Q: The target is a UspA domain-containing protein from Nitrospirota, or possibly one domain of it: MKVVVSIDGSKYSDMCLAAAAFLCKDRDNLKVHIINVLPHFSDLEVGLLPADRDTTRDDFTQRSEQLLRSAMEYLEKQGVKDVKALIIKGPSPSEAIVEYVEQEKANLLVIGARGASEGARFLLGAEAPKIVKYAPCCVYVVKESCMEFCAAPNLVQ

The binder is a nanobody that starts as: QVQLVESGGGLVQAGGSLRLSCAASGFTDSDYSVYWYRQAPGKEREWVAAISGRRGKTRYADSVKGRFTISRDNAKNTVYLQMNSLKPEDTAVYYCNVLKIDDDGELNKYWGQGTQVTVSA

Predicted complex (target, then binder):
Amino acid sequence: MKVVVSIDGSKYSDMCLAAAAFLCKDRDNLKVHIINVLPHFSDLEVGLLPADRDTTRDDFTQRSEQLLRSAMEYLEKQGVKDVKALIIKGPSPSEAIVEYVEQEKANLLVIGARGASEGARFLLGAEAPKIVKYAPCCVYVVKESCMEFCAAPNLVQ
Amino acid sequence: QVQLVESGGGLVQAGGSLRLSCAASGFTDSDYSVYWYRQAPGKEREWVAAISGRRGKTRYADSVKGRFTISRDNAKNTVYLQMNSLKPEDTAVYYCNVLKIDDDGELNKYWGQGTQVTVSA
Repeated sequence: MKVVVSIDGSKYSDMCLAAAAFLCKDRDNLKVHIINVLPHFSDLEVGLLPADRDTTRDDFTQRSEQLLRSAMEYLEKQGVKDVKALIIKGPSPSEAIVEYVEQEKANLLVIGARGASEGARFLLGAEAPKIVKYAPCCVYVVKESCMEFCAAPNLVQ
Repeated sequence: QVQLVESGGGLVQAGGSLRLSCAASGFTDSDYSVYWYRQAPGKEREWVAAISGRRGKTRYADSVKGRFTISRDNAKNTVYLQMNSLKPEDTAVYYCNVLKIDDDGELNKYWGQGTQVTVSA
């Protein structure tokens, strides 16, 4: 069984990791893939000199490496046994994520709702609705209320 | 097969200096980030310094800024940590760590065995 967790470094990424830990810890034969979508560097490099383009690429790659390392270490510390982490690329986060879960034949995709938006209580972020619509697997969309449920997975039983 | 070998640790008095080396082998290019971590007895492993592969951009933990310098020699596939103005608080096992994103986008982590640094008062 394969679970994919999409993160972007926002507070919703931390919530996705907590939910993934709750769902996946102490389970044999469960594979967890942590993914981070990087933008196409050509879209970021418009108007930059060649040296500034290389610096921009290094900055984004190093941020993604650190994010993925921290996420892997968190899940491993929480008891998730089989974790790998990947950078993926695409013209949009939703397209890259849907393509990845299709290619990997994932059973579950964990994503965050948009970041907290002032006055937009029922809206998802721009990417989550597209992912839910097109993903060929179960989608777990993490909102703040899930944290009460996920934050107490090992209360005294 | 990828191998990382740290060297250059030892016993030094406070205010002294050491240079650690991390010799890397088994990589097909120099496009990988190198990190130094340290772990004191009874404490969690903590990050110390990093250097990127493409541009050699360096970063340091606040506790070592101005005292430690990370550098690399791509011809020798070796990364150095120059440690100056050492304090007893710098006593730890120092580990070399490599992060490399492969052609498939997968993050690979490699660790060395560590080298002991002991700073006496």

Where on the target does it sit?

A: The site combines a helical stretch, from about target D54 to E73, with a strand from K84 to I87. The helical part is rich in charged and polar residues, while the strand is mostly hydrophobic. Numbering runs sequentially along each chain and follows no antibody scheme. Every structure and outcome here is computed, with nothing measured in a lab.

Q: Call the best design so far the parent. Does the binder edit R59Y leave the parent's affinity intact?

A: No, predicted affinity drops sharply. Binder R59, in CDR2, only grazes target Q66, yet with tyrosine there the binder cannot be placed reliably. A long, flexible, positive side chain may suit this polar helix better than a rigid ring, though so light a contact doesn't explain so large a loss.

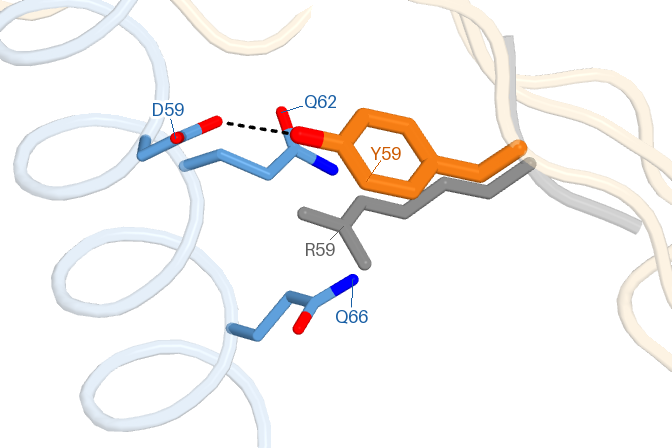
Binder edit R59Y near target D59, Q62 and Q66, with the old side chain gray, the new one orange and target residues blue. Here and below, any dashes link polar atoms that lie close in one sampled model; the text counts only contacts that most of the models share.

Q: What is the predicted effect of D31I on complex formation?

A: Complex formation is predicted to be disfavoured. Binder D31, in CDR1, has no lasting contact with the target, and the isoleucine design has an uncertain pose. The contacts offer no explanation. Trading a charge for a branched hydrophobic group might alter the loop itself.

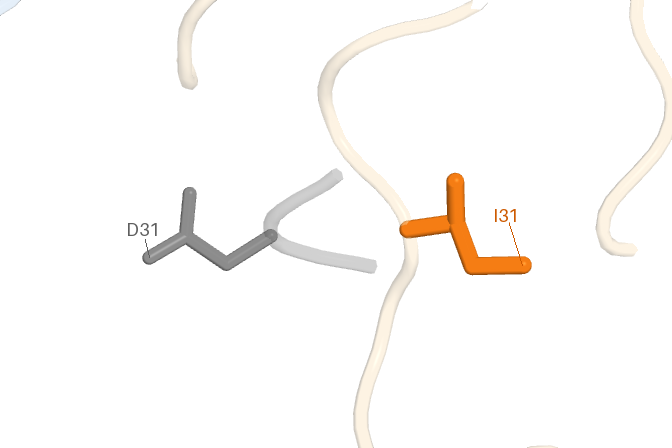
Binder edit D31I, laid onto the parent's pose, with no target residue close enough to draw.

Q: Does S52A disrupt the binder's association with the target?

A: No, predicted association is about the same. Binder S52, in CDR2, has no regular partner in the parent, and alanine just brushes target Q62. The hydroxyl seems dispensable in this setting, but removing it gains nothing, so serine stays.

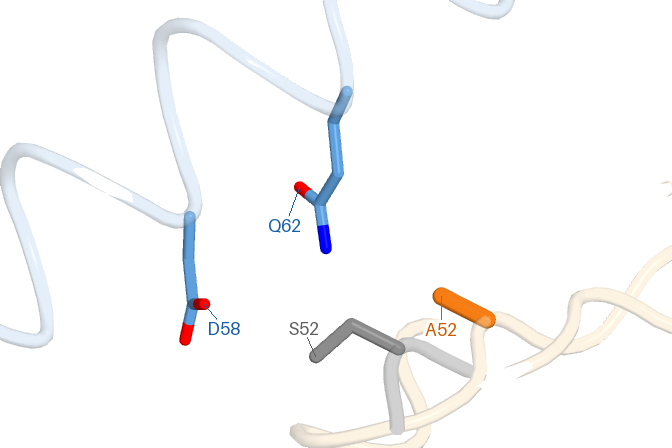
Binder edit S52A beside target D58 and Q62.

Q: Where does the Y35P design stand relative to the parent?

A: Far behind in predicted binding. Binder Y35, in CDR1, lightly touches target E65, Q66 and R69, whereas the proline design yields no trustworthy complex. Proline removes the ring and hydroxyl, and it also restricts the backbone and lacks an amide hydrogen. Either the lost side chain or a distorted backbone could be responsible.

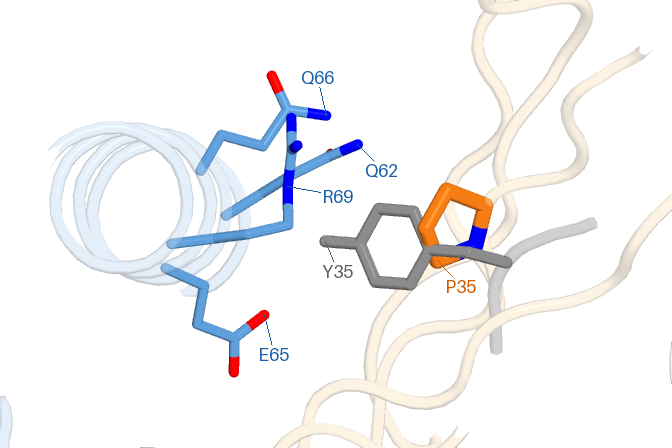
Binder edit Y35P with target Q62, E65, Q66 and R69.

Q: Suppose someone swaps in Y35R. Is that an upgrade for binding?

A: No, it is a large predicted downgrade. Tyrosine's light contacts with the helix again give way to an uncertain pose. Arginine could in principle pair with target E65, but it would also bring positive charge near target R69. Since two very different replacements fare badly, the simplest inference is that tyrosine itself fits this spot.

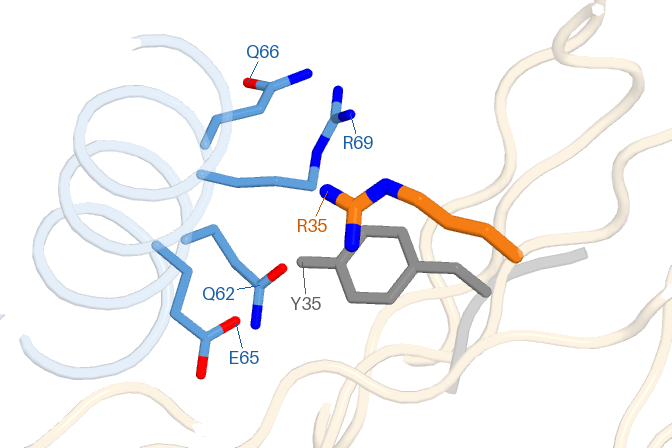
Binder edit Y35R with target Q62, E65, Q66 and R69.

Q: Does R54Y make the binder stickier?

A: No, it is predicted to be less sticky. Binder R54, in CDR2, lies against target D58 and forms a salt bridge with it. Tyrosine rests against both target D54 and D58 but has no charge to pair with either. At this acidic end of the site, the extra packing apparently fails to repay the lost attraction.

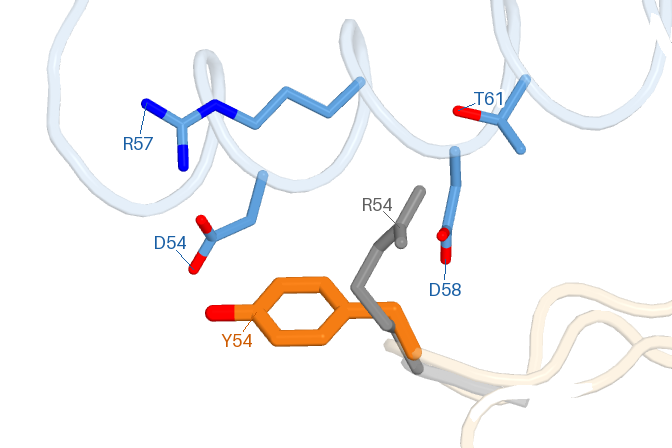
Binder edit R54Y among target D54, R57, D58 and T61.

Q: Do G105S and L107R together leave affinity intact?

A: No, computed affinity falls steeply. In the parent, these CDR3 residues pair with the target strand through backbone hydrogen bonds, binder G105 with target I87 and binder L107 with target A85. The leucine also nestles against target L68, R69 and A85. With both edits, no dependable pose emerges.

Serine may resist a backbone shape that glycine allows, and arginine would put a charge into a partly hydrophobic patch beside target R69. Neither edit appears alone, so the blame can't be divided.

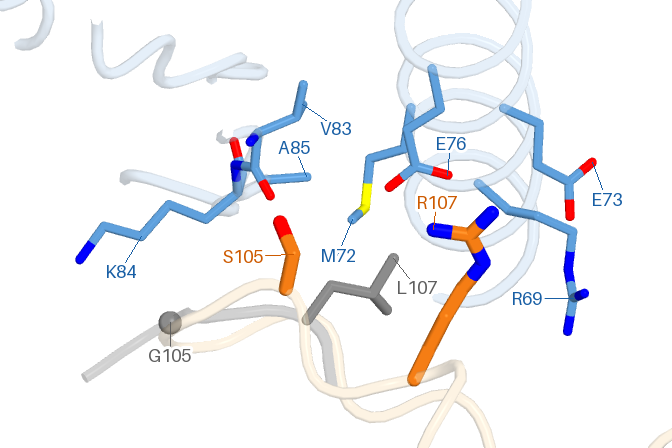
Binder edits L107R and G105S, laid onto the parent's pose, with target residues including R69, M72, K84 and A85.

Q: What outcome is expected for E106V?

A: Complex formation is predicted to be essentially unaffected. Binder E106, in CDR3, leans on target L86. Valine keeps that contact and adds one with target K84. It is a good strand former, and this position seems to accept either side chain, but without a clear gain the parent keeps glutamate.

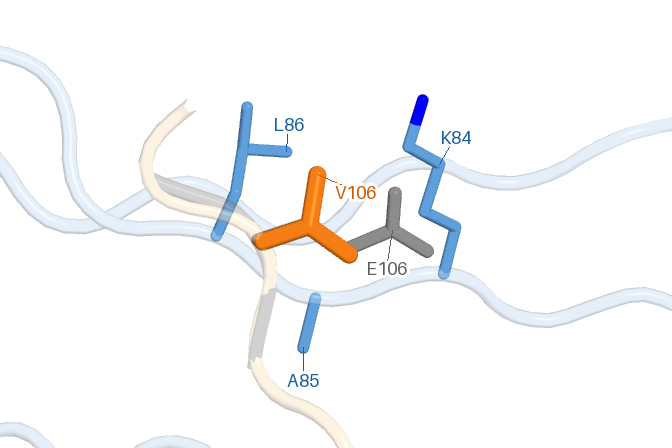
Binder edit E106V along target K84, A85 and L86.

Q: Does A50P disrupt association?

A: Yes, association is predicted to suffer. Binder A50, at the start of CDR2, makes no consistent target contact, and the proline design cannot be positioned with confidence. No lost contact accounts for this, though proline may strain the strand leading into the loop. The starting design remains the parent.

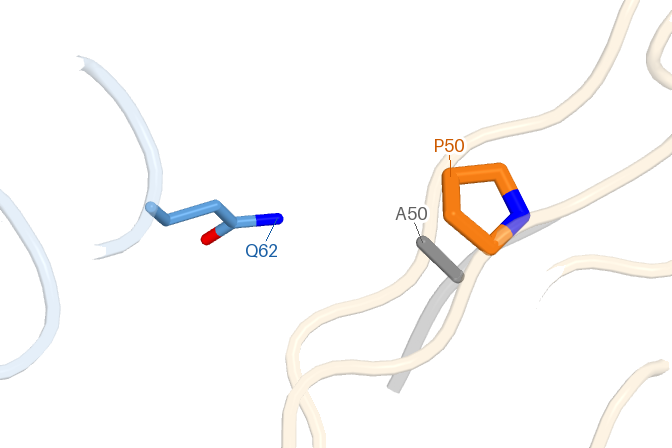
Binder edit A50P near target Q62.

Q: How does the K109I design compare with the parent?

A: It comes out ahead in predicted binding and becomes the new parent. Binder K109, in CDR3, touches target M72 and forms a salt bridge with target E76. Isoleucine gives up both and settles against target R69. Exposed salt bridges often contribute little because water competes for the charges, so a nonpolar contact, perhaps with the arginine's hydrocarbon stem, may be worth more.

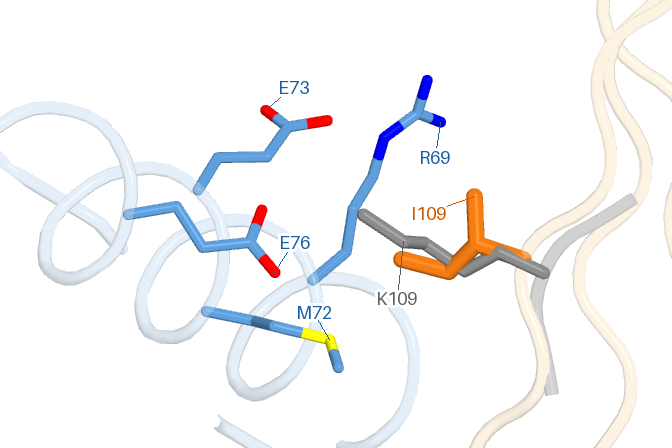
Binder edit K109I with target R69, M72, E73 and E76.

Q: Suppose L99S is added next. Would that be an upgrade?

A: Yes, a predicted upgrade, and it is carried forward with K109I. Binder L99, in CDR3, presses against target E65 and R69. Serine hydrogen bonds to both while staying in contact with R69. A smaller side chain plausibly fits more easily between these charged residues, and a hydroxyl can engage either one.

The surroundings shift too. Binder Y35 now rests on target R69, and binder E44 forms a salt bridge with target K77. Meanwhile binder I101 loses its packing against target E65, as does binder I109 against target R69. The gain may therefore reflect more than the new hydrogen bonds.

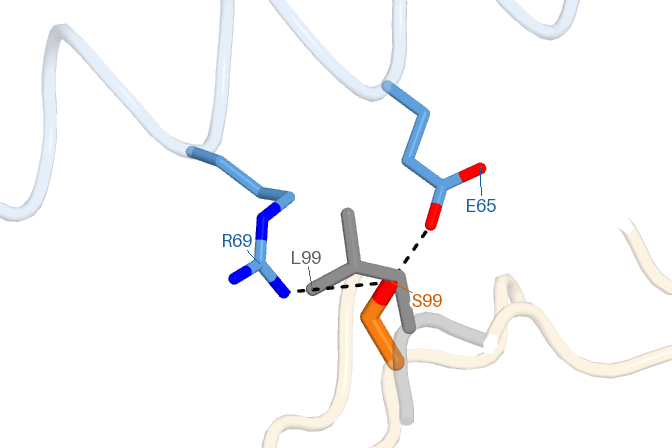
Binder edit L99S beside target E65 and R69.

Q: Does S99D make this parent stickier?

A: No, it is modelled as much less sticky, so serine stays. Aspartate still touches target R69 and gains a salt bridge with it, but the hydrogen bond to target E65 disappears. Binder Y35 loses its packing on target R69, framework Y37 loses its hydrogen bond to that arginine, and the bridge from binder E44 to target K77 breaks. Binder I101 and I109 regain their earlier contacts.

A negative charge near target E65 is probably unwelcome, and it may draw R69 away from other partners. A new salt bridge has to be weighed against what it disturbs.

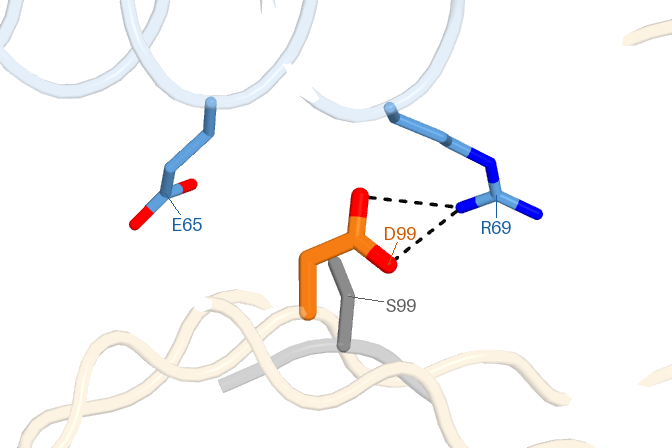
Binder edit S99D beside target E65 and R69.

Q: Is affinity left intact by R55G together with I109K?

A: No, predicted affinity drops, and neither edit is kept. Binder R55, in CDR2, lies against target D54 and D58 and has a salt bridge to D54, all of which glycine loses. The restored lysine contacts target R69 and M72, which isoleucine only skims in this parent, and recovers its bridge to target E76. Binder S99 also shifts its packing from target R69 to E65.

The result agrees with the earlier preference for isoleucine. Losing an arginine at the acidic patch may hurt as well, but this pair doesn't isolate that effect.

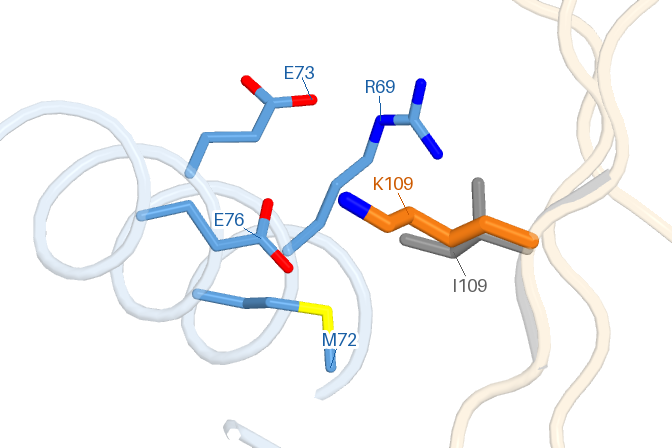
Binder edit I109K with target R69, M72, E73 and E76.

Q: What does the prediction say about S33D and complex formation?

A: Complex formation is expected to be disfavoured, so the parent stands. Binder S33, in CDR1, hydrogen bonds to target E65, and aspartate replaces that donor with a negative charge close to the glutamate. Elsewhere, binder L107 gains contact with target E65 and binder R55 comes away from target D58. Repulsion is the likely cause, echoing S99D.

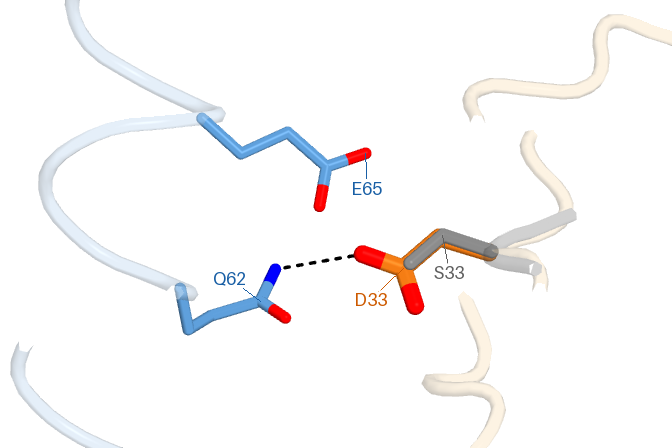
Binder edit S33D near target Q62 and E65.

Q: Does combining K57R with S99V disrupt association?

A: No, association is predicted to improve, and both edits are kept. Binder K57, in CDR2, has a salt bridge to target D59. Arginine preserves it, lies along target T55 and D58, and adds a backbone hydrogen bond to target Q62. At binder position 99, valine gives up serine's hydrogen bonds and its contact with target R69, and sits against target E65.

Around them, binder Y35 gains a hydrogen bond to the backbone of target Q62, binder Y37 gains packing on target R69, and binder R45 bridges to target E73. Binder Y35's packing and N97's hydrogen bond with target R69 are lost, along with the bridge from binder E44 to target K77. Arginine's broader contact may help, and valine is still uncharged and smaller than leucine, but the credit belongs to the pair.

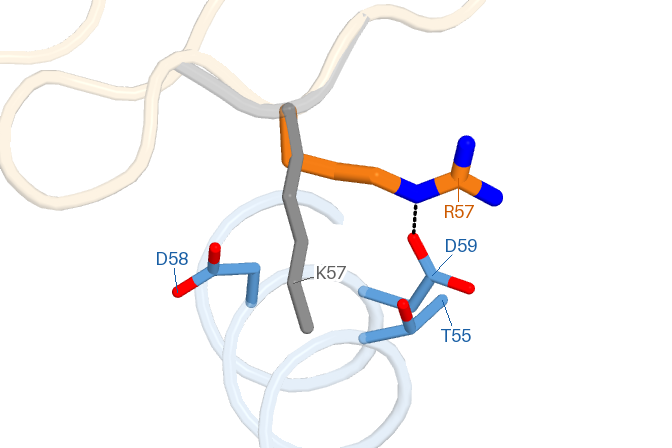
Binder edit K57R, with the old binder laid onto the new pose, beside target T55, D58 and D59.

Q: Which design is best overall?

A: That last one, which differs from the start by K57R, L99V and K109I: QVQLVESGGGLVQAGGSLRLSCAASGFTDSDYSVYWYRQAPGKEREWVAAISGRRGRTRYADSVKGRFTISRDNAKNTVYLQMNSLKPEDTAVYYCNVVKIDDDGELNIYWGQGTQVTVSA

It is predicted to bind far better than the starting design, and its interface is modelled with confidence.

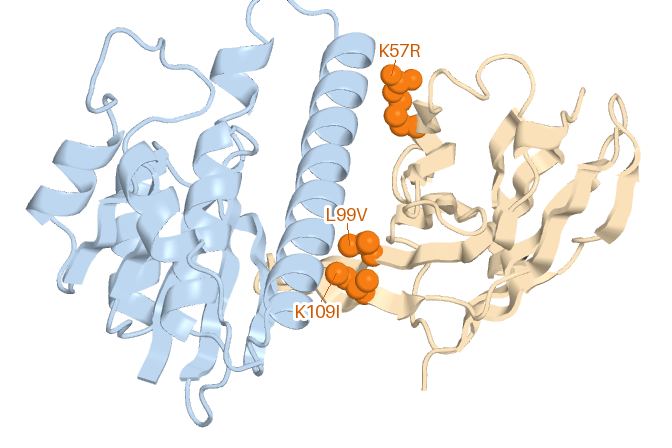
The whole final complex, with the target pale blue, the binder pale orange and side chains that differ from the start as orange spheres.

Q: What does this target want from a binder?

A: At the acidic patch of target D54, D58 and D59, the predictions favour long, positive CDR2 side chains. Binder R55 and R57 supply the final salt bridges there. Arginine is also preferred to tyrosine at binder positions 54 and 59, the latter ending up hydrogen bonded to target Q62 and Q66.

Around target E65 and R69, they favour uncharged partners. These are a small hydrogen bond donor at binder position 33, tyrosine at 35, a compact serine or valine at 99, and isoleucine over lysine at 109. Framework Y37 and W111 also contact target R69, though no edit tests them.

Along the target strand, the favoured designs keep the backbone pairing of binder G105 and L107, with hydrophobic packing from binder I101 and L107. Binder position 106 tolerates glutamate or valine.

The predictions argue against aspartate at binder positions 33 and 99, proline at 35 and 50, arginine at 35, and G105S combined with L107R. They also caution against assuming that a residue with little or no target contact, such as binder D31, is free to change.